# Designing a minibinder for a bacterial response regulator

The target is a bacterial response regulator.

Target sequence: MSDIKIMLIDDDEEGPIRVLSERLEIRDFRKNTAFDSEQVIKMIRDQEPDIMILDLKISGIDGMEVLRRVRMNYPDIRVIIQTAHGNDMDEAEARQLGVFDYLKKPVDVELLAERIRAAARSIRQKDLMAASAFAEAGEHETARTMMKG

Starting minibinder: MVMTLEEELEEVIAELEAADSLIGRFREAWMRALAENGGGEDDPEVRAARRFYERALRIYRSIRREERQLRRELQ

Computed backbone of the complex, before any changes:
């Protein structure tokens, strides 16, 4: 997925990320070290990721607050939660906020790769649907114009 | 639900068919805009139609890359 920008917010230094970037052929796979929630929001604004992999349990970061802000202000970002055994309330809220998926650590590399591919396809499907609808609108406008002439 | 690689490939093939149809529709719109504007490639309507065609091509190429990747993993 060379056109897809992926942001990872996780304490894990070199875990599955290198394997994932090579396997998925991702051009803009970026691991980010953040020390608070405001830094994460700034990174999102600056980098404009398409897919965000977020660990809710990073020291110094209120992961659920980051998620709420992302879902409210950046609804097109596909968010995959990857976190240690979290509580049922956080998982329920995350799903109600519309995260793409919620994965409990440890996460199988093949599963994470598949979920990332699915998220990328979801983005493309939205783009294809919008383009198709636009093409149909243009064709209808052309037909109306021809009927006048 | 976790998809197999074969199921993912089937979805990607369906995506390619949709993108291919879109390429054709935007190419026709671009050709129509050229004809209606005396072949003027600098006309704003012609340029806009060309941009939609080119975007559809980029989407198609992106999907083709994923197809090749999935086929390599299935080998």
């Amino acid at each position: 997925m060379s056109d897809i920008k992926i942001m990872l917010i996780d304490d894990d230094e070199e875990g599955p990320i290198r394997v994932l970037s090579e396997r998925l052929e991702i051009r803009d796979f970026r691991k980010n070290t953040a020390f608070d929630s405001e830094q994460v929001i700034k990174m999102i604004r600056d980098q404009e990721p398409d897919i965000m992999i977020l660990d809710l349990k990073i020291s110094g970061i209120d992961g659920m607050e980051v998620l709420r802000r992302v879902r409210m202000n950046y609804p097109d970002i596909r968010v995959i939660i990857q976190t240690a055994h979290g509580n049922d309330m956080d998982e329920a809220e995350a799903r109600q906020l519309g995260v793409f998926d919620y994965l409990k650590k440890p996460v199988d590399v093949e599963l994470l790769a598949e979920r990332i591919r699915a998220a990328a396809r979801s983005i493309r499907q939205k783009d294809l649907m919008a383009a198709s609808a636009f093409a149909e609108a243009g064709e209808h406008e052309t037909a109306r114009t021809m009927m006048k002439g | 639900m976790v998809m197999t690689l074969e199921e993912e490939l089937e979805e990607v093939i369906a995506e390619l068919e949709a993108a291919d149809s879109l390429i054709g529709r935007f190419r026709e719109a671009w050709m129509r805009a050229l004809a209606e504007n005396g072949g003027g490639e600098d006309d704003p309507e012609v340029r806009a139609a060309r941009r939609f065609y080119e975007r559809a091509l980029r989407i198609y190429r992106s999907i083709r890359r994923e197809e090749r990747q999935l086929r390599r993993e299935l080998q």

All structures and binding effects described here come from computational prediction, with none measured at the bench.

## The end of helix 2 and the start of helix 1

What happens when the binder takes Ile63Thr and Gln69Phe together?

Result: The variant ranks about level with the starting design, which remains the parent sequence. In helix 2, Thr63 hydrogen-bonds to target Arg124, where isoleucine simply rested against it. Phe69 gives up glutamine's hydrogen bonds to the backbone of target Arg23 and Leu24, and lies against target Arg23, Glu25 and Arg117. A few other contacts disappear, so gains and losses may cancel.

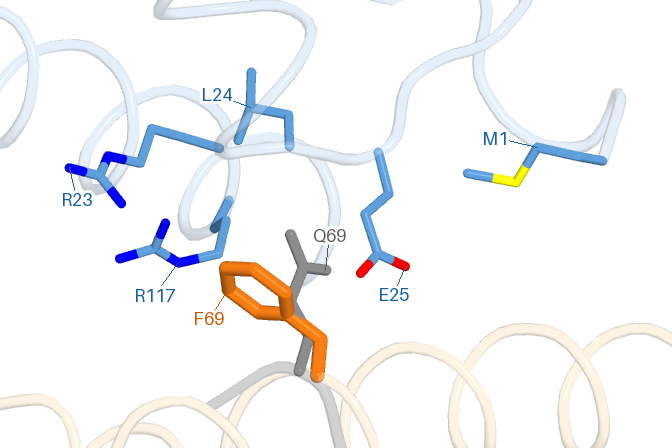
Gln69Phe near target Arg23, Leu24, Glu25 and Arg117, with the old side chain in gray, the new one in orange and target residues in blue. Each close-up shows one of several predicted models, with close polar atoms joined by dashes; the text counts only contacts that most of the models share.

How does the binder respond to Leu70Pro with Glu73Lys?

Result: It ranks far lower, and the model cannot place it reliably on the target. In the parent, Leu70 leans on target Arg117 and Glu73 grazes target Arg23. Proline tends to break helices and lysine brings positive charge toward an arginine, so either could be responsible.

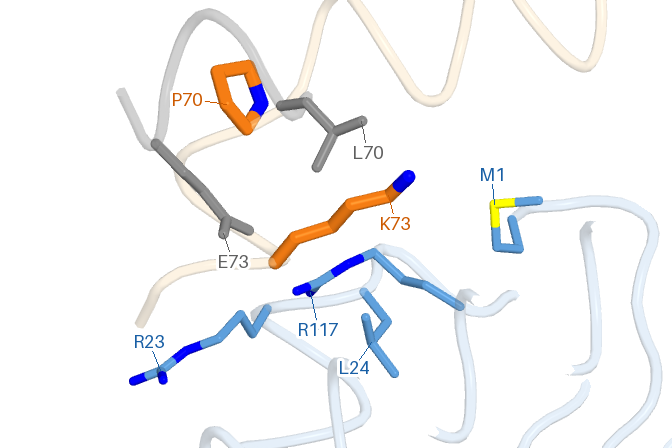
Leu70Pro and Glu73Lys laid onto the parent's pose, near target Arg23, Leu24 and Arg117.

What about Glu8Ile, in helix 1, paired with Glu73Val?

Result: This variant ranks far lower, again without a trustworthy binding arrangement. The parent's Glu8 forms salt bridges with target Arg117 and Arg121, which isoleucine cannot make. That loss is a plausible cause, though valine, a poor helix former, could contribute.

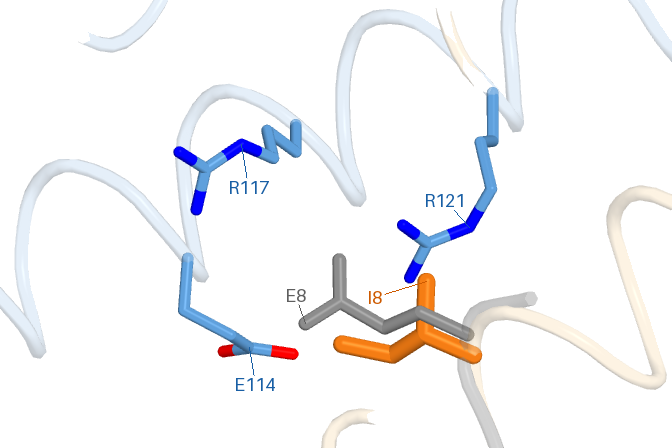
Glu8Ile beside target Glu114, Arg117 and Arg121.

What does Gln69Leu do alone?

Result: Predicted affinity is higher, and this variant becomes the parent sequence. Leucine trades glutamine's backbone hydrogen bonds for nonpolar contact with target Leu24 and Glu25, while binder Arg68 gains a salt bridge to that same Glu25. The patch seems to reward a well-fitting hydrophobic side chain more than the original hydrogen bonds.

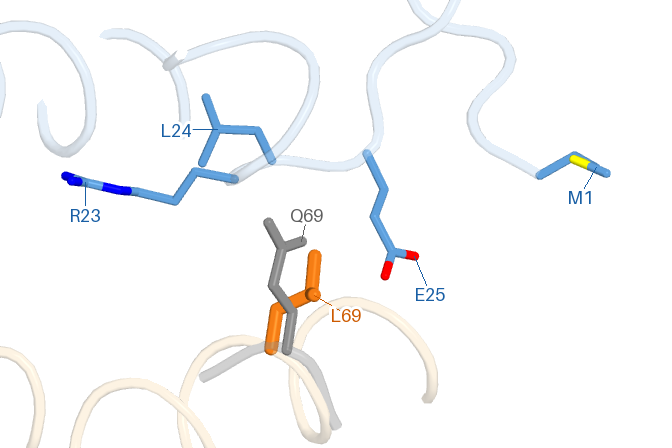
Gln69Leu among target Met1, Arg23, Leu24 and Glu25.

## Facing the target's long helix

How do Leu22Ala and Glu66Pro fare together?

Result: The pair ranks far lower, and its placement on the target is uncertain. In the parent, Leu22 of helix 1 covers target Ala131 and Ser132, and Glu66 of helix 2 bridges to target Arg121 and Arg124. Alanine shrinks the first contact, while proline removes the charge and probably distorts the helix. Their shares of the damage cannot be separated.

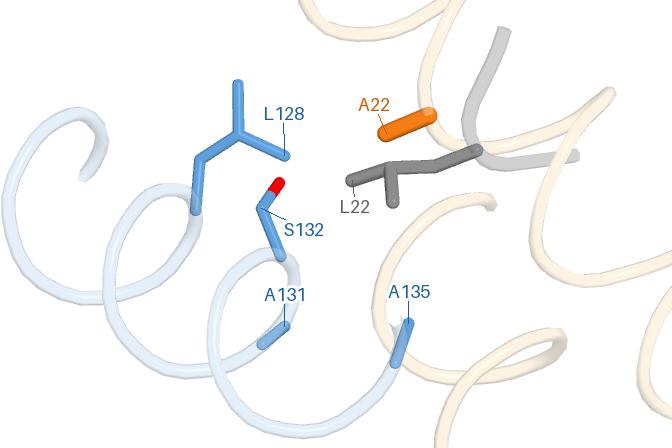
Leu22Ala next to target Leu128, Ala131, Ser132 and Ala135.

What if helix 1 carries Leu22Tyr and Phe26Met?

Result: Predicted affinity is lower. Tyr22 keeps target Ala131 but exchanges Ser132 for Leu128. Met26 reaches only target Ala135, where phenylalanine also covered Ala131, and binder Arg25 loses its salt bridge to target Glu139. The original pair appears to fit this alanine-rich surface more closely.

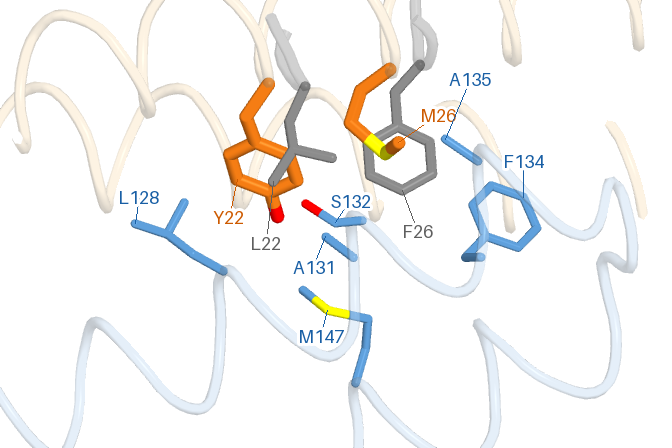
Leu22Tyr and Phe26Met with target Leu128, Ala131, Ser132, Phe134 and Ala135.

What is the effect of Glu8Gln?

Result: The variant ranks far lower. Glutamine is nearly the same size as glutamate but neutral, and it only brushes target Glu114, Arg117 and Arg121. Both salt bridges vanish. With no other substitution involved, this suggests that attraction to the two arginines easily outweighs any repulsion from target Glu114.

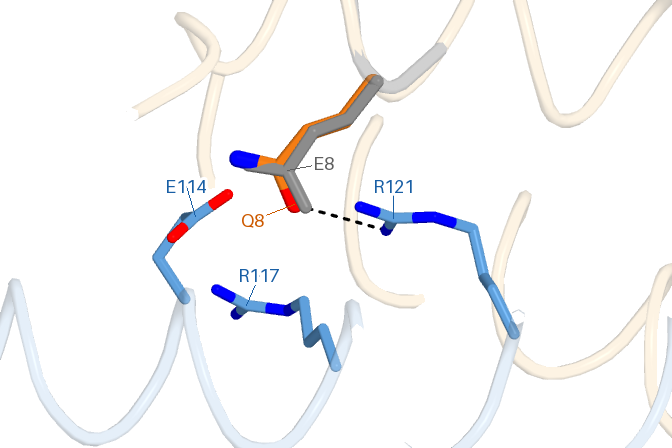
Glu8Gln facing target Glu114, Arg117 and Arg121.

Where do Glu15Met and Ala18Met leave the design?

Result: It ranks higher, and both substitutions join the parent sequence. Met15 surrenders a salt bridge to target Arg124 but spreads across target Arg121, Arg124, Gln125 and Leu128. Met18 also reaches Leu128, whereas alanine had no lasting contact, and binder Ser62 gains a hydrogen bond to target Arg124. Together, the methionines probably bury more of the leucine and the nonpolar stems of the arginines.

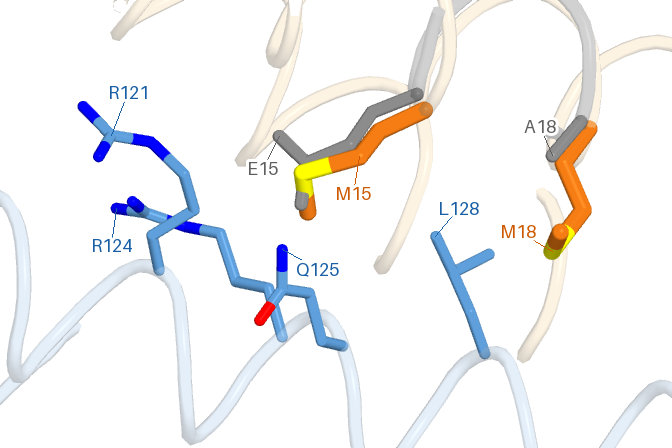
Glu15Met and Ala18Met around target Arg121, Arg124, Gln125 and Leu128.

What follows from Arg55Lys, in helix 2?

Result: Predicted affinity is essentially unchanged, and the parent stays. Arg55 forms a salt bridge with target Asp127, while lysine finds no consistent partner. Binder Phe26 picks up target Phe134, so the bridge is either minor or compensated for.

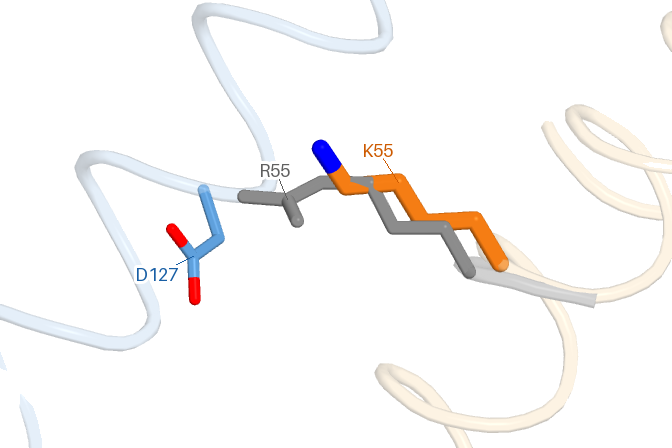
Arg55Lys near target Asp127.

## The arginine cluster and its neighbors

How does Glu8Trp combined with Arg68Lys perform?

Result: It ranks far below the parent. Tryptophan lies across target Glu114, Arg117, Ala118 and Arg121 but cannot replace glutamate's salt bridges. Lys68 lets go of target Glu25, and binder Glu66 loses its bridge to target Arg121. Given the glutamine result, the missing charge at position 8 is the likeliest cause.

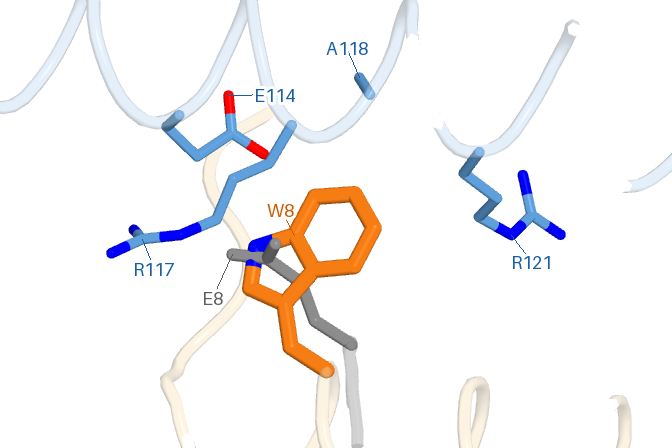
Glu8Trp with target Glu114, Arg117, Ala118 and Arg121.

What do Met15Phe and Leu69Met do as a pair?

Result: Predicted affinity is far lower. Phe15 retains three of methionine's partners but loses target Arg124. Met69 keeps target Leu24 while shifting from Glu25 toward Arg23 and Arg117. Binder Glu11 also loses its hydrogen bond to target Gln125, and binder Ile63 leaves target Leu128. Both new residues are hydrophobic, so shape may be the problem, at either site or both.

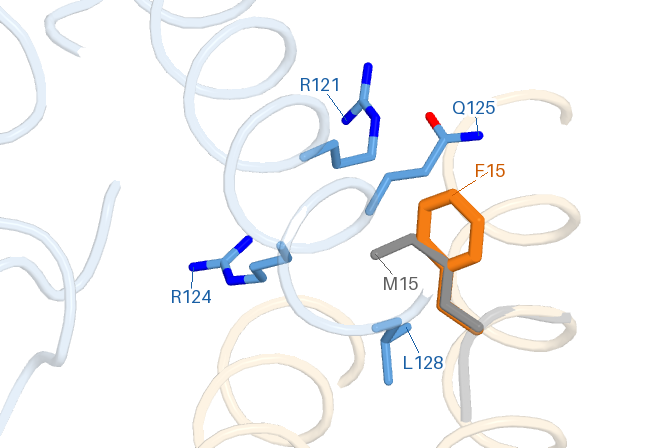
Met15Phe beside target Arg121, Arg124, Gln125 and Leu128.

What happens with Glu8Asp?

Result: The variant ranks lower. Aspartate keeps the charge and the salt bridge to target Arg121, but it is one carbon shorter and no longer bridges to target Arg117. The decline is milder than with glutamine, suggesting that both charge and reach matter.

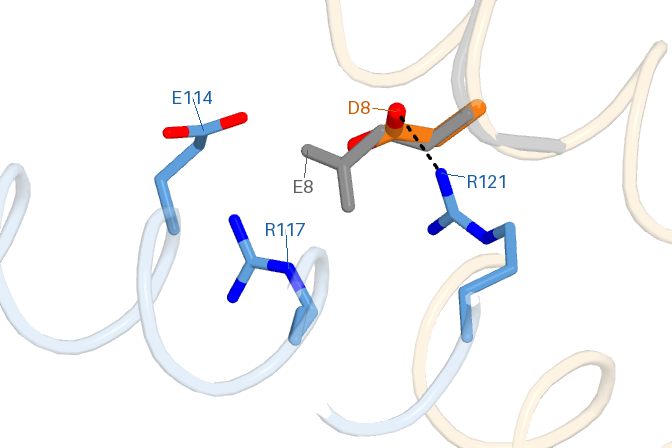
Glu8Asp near target Glu114, Arg117 and Arg121.

## The N-terminal loop and helix 2

What does Met3Leu change in the binder's N-terminal loop?

Result: The ranking holds about steady, so the parent keeps methionine. Met3 only skims target Glu114 and Arg121, while Leu3 hydrogen-bonds to Glu114 through its backbone. Such a bond needs no particular side chain, which may explain the indifference.

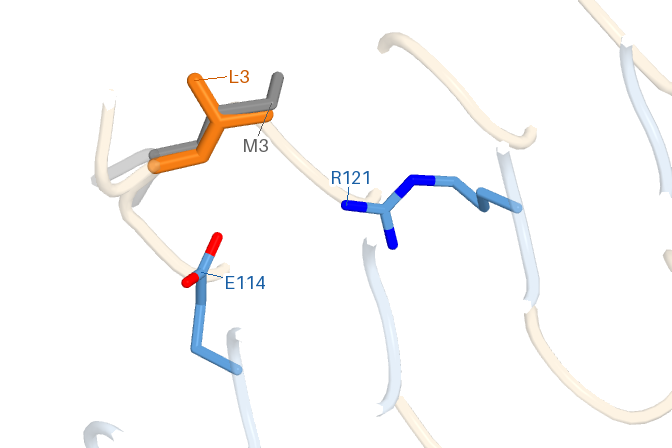
Met3Leu near target Glu114 and Arg121.

How does the design handle Glu66Asp with Leu69Arg?

Result: It ranks far lower. The shorter Asp66 holds target Arg124 but loses Arg121. Arg69 makes only glancing contact with target Leu24 and Glu25, where leucine sat snugly, and binder Glu73 loses its salt bridge to target Arg23. Both sites are probably weakened, in unknown proportion.

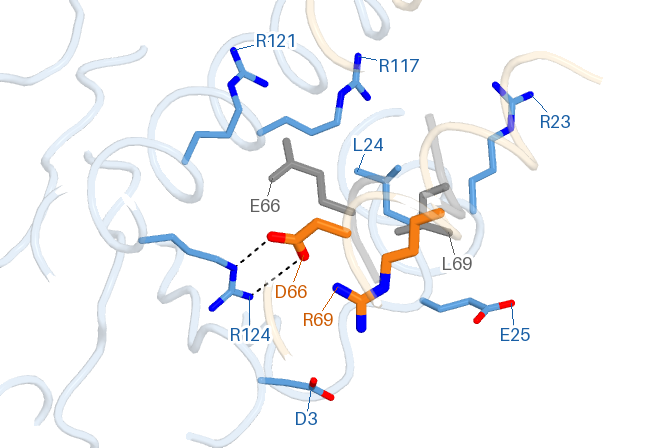
Glu66Asp and Leu69Arg with target Leu24, Glu25, Arg121 and Arg124.

And Arg65Lys by itself?

Result: Predicted affinity is about the same, and the substitution is not kept. Arg65 hardly engages the target in the parent, whereas lysine forms a salt bridge with target Asp3 and a hydrogen bond to the backbone of target Glu25. The contacts do not explain why this brings no gain.

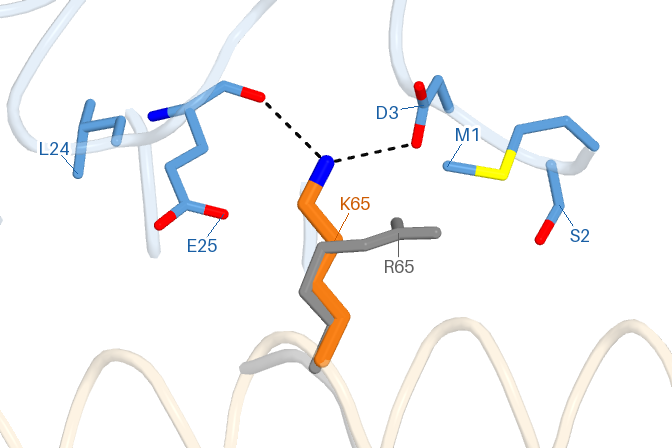
Arg65Lys among target Met1, Ser2, Asp3, Leu24 and Glu25.

What comes of Val2His together with Arg68His?

Result: The variant ranks level with the parent, which is retained. His2 keeps valine's contact with target Glu114 and adds Leu111. His68 drops the salt bridge to target Glu25, while binder Arg65 gains one to target Asp3. The position 68 bridge therefore looks replaceable.

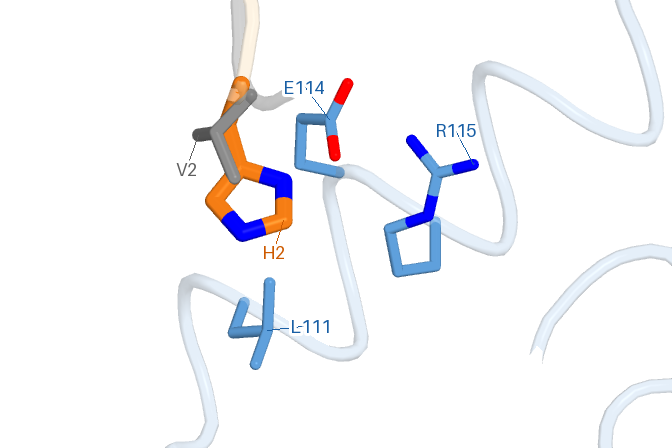
Val2His beside target Leu111, Glu114 and Arg115.

How do Phe52Met and Glu73Leu work out in helix 2?

Result: Predicted affinity is higher, and both substitutions are carried forward. Met52 meets target Phe134, as phenylalanine did, and Leu73 replaces a salt bridge to target Arg23 with nonpolar contact against the same residue. Binder Val2 also gains target Leu111, and binder Arg65 bridges to target Asp3. Closer packing may explain the gain, but neither substitution is tested alone.

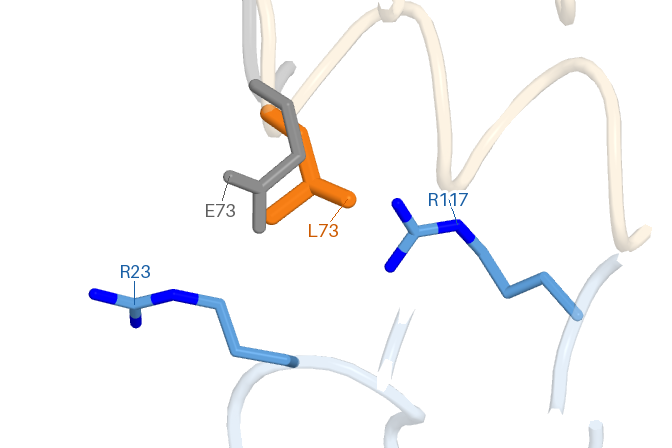
Glu73Leu near target Arg23 and Arg117.

## The whole interface

The best design combines Glu15Met, Ala18Met, Phe52Met, Gln69Leu and Glu73Leu. It ranks far higher than the starting design, and its interface is predicted with confidence.

Final sequence: MVMTLEEELEEVIAMLEMADSLIGRFREAWMRALAENGGGEDDPEVRAARRMYERALRIYRSIRREERLLRRLLQ

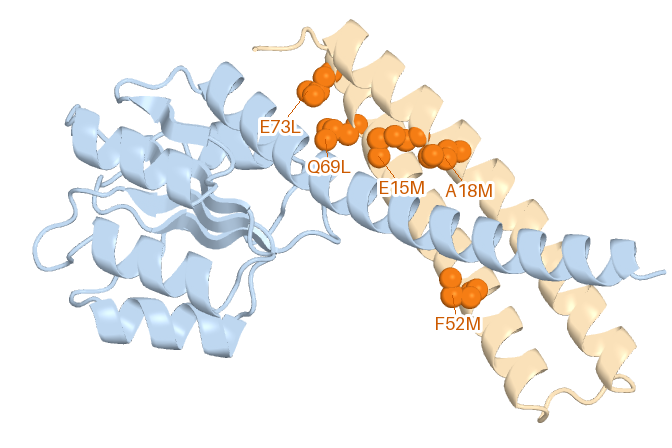
The final complex, with the target in pale blue, the binder in pale orange and side chains that differ from the start as orange spheres.

The predictions favor a binder that meets the target's arginine cluster with long acidic side chains. The clearest requirement is glutamate at binder position 8, reaching target Arg117 and Arg121. Binder Glu11 adds a bridge to target Arg121, and binder Glu66 spans target Arg121 and Arg124, though the evidence for Glu66 comes only from paired substitutions.

Around these charges, the predictions favor hydrophobic side chains of the right shape. Binder Met15 and Met18 join Ile59 and Ile63 around target Leu128, while binder Leu22, Phe26 and Met52 cover the stretch from target Ala131 to Ala135. Leucine at binder position 69 suits target Leu24 and Glu25, and the best design has another at 73, against target Arg23. Binder positions 2, 3, 55, 65 and 68 appear more forgiving.

The main thing to avoid is neutralizing or shortening binder Glu8. Paired variants also argue against proline in helix 2, resizing Leu22 or Phe26, an aromatic ring at position 15, and methionine or arginine at 69.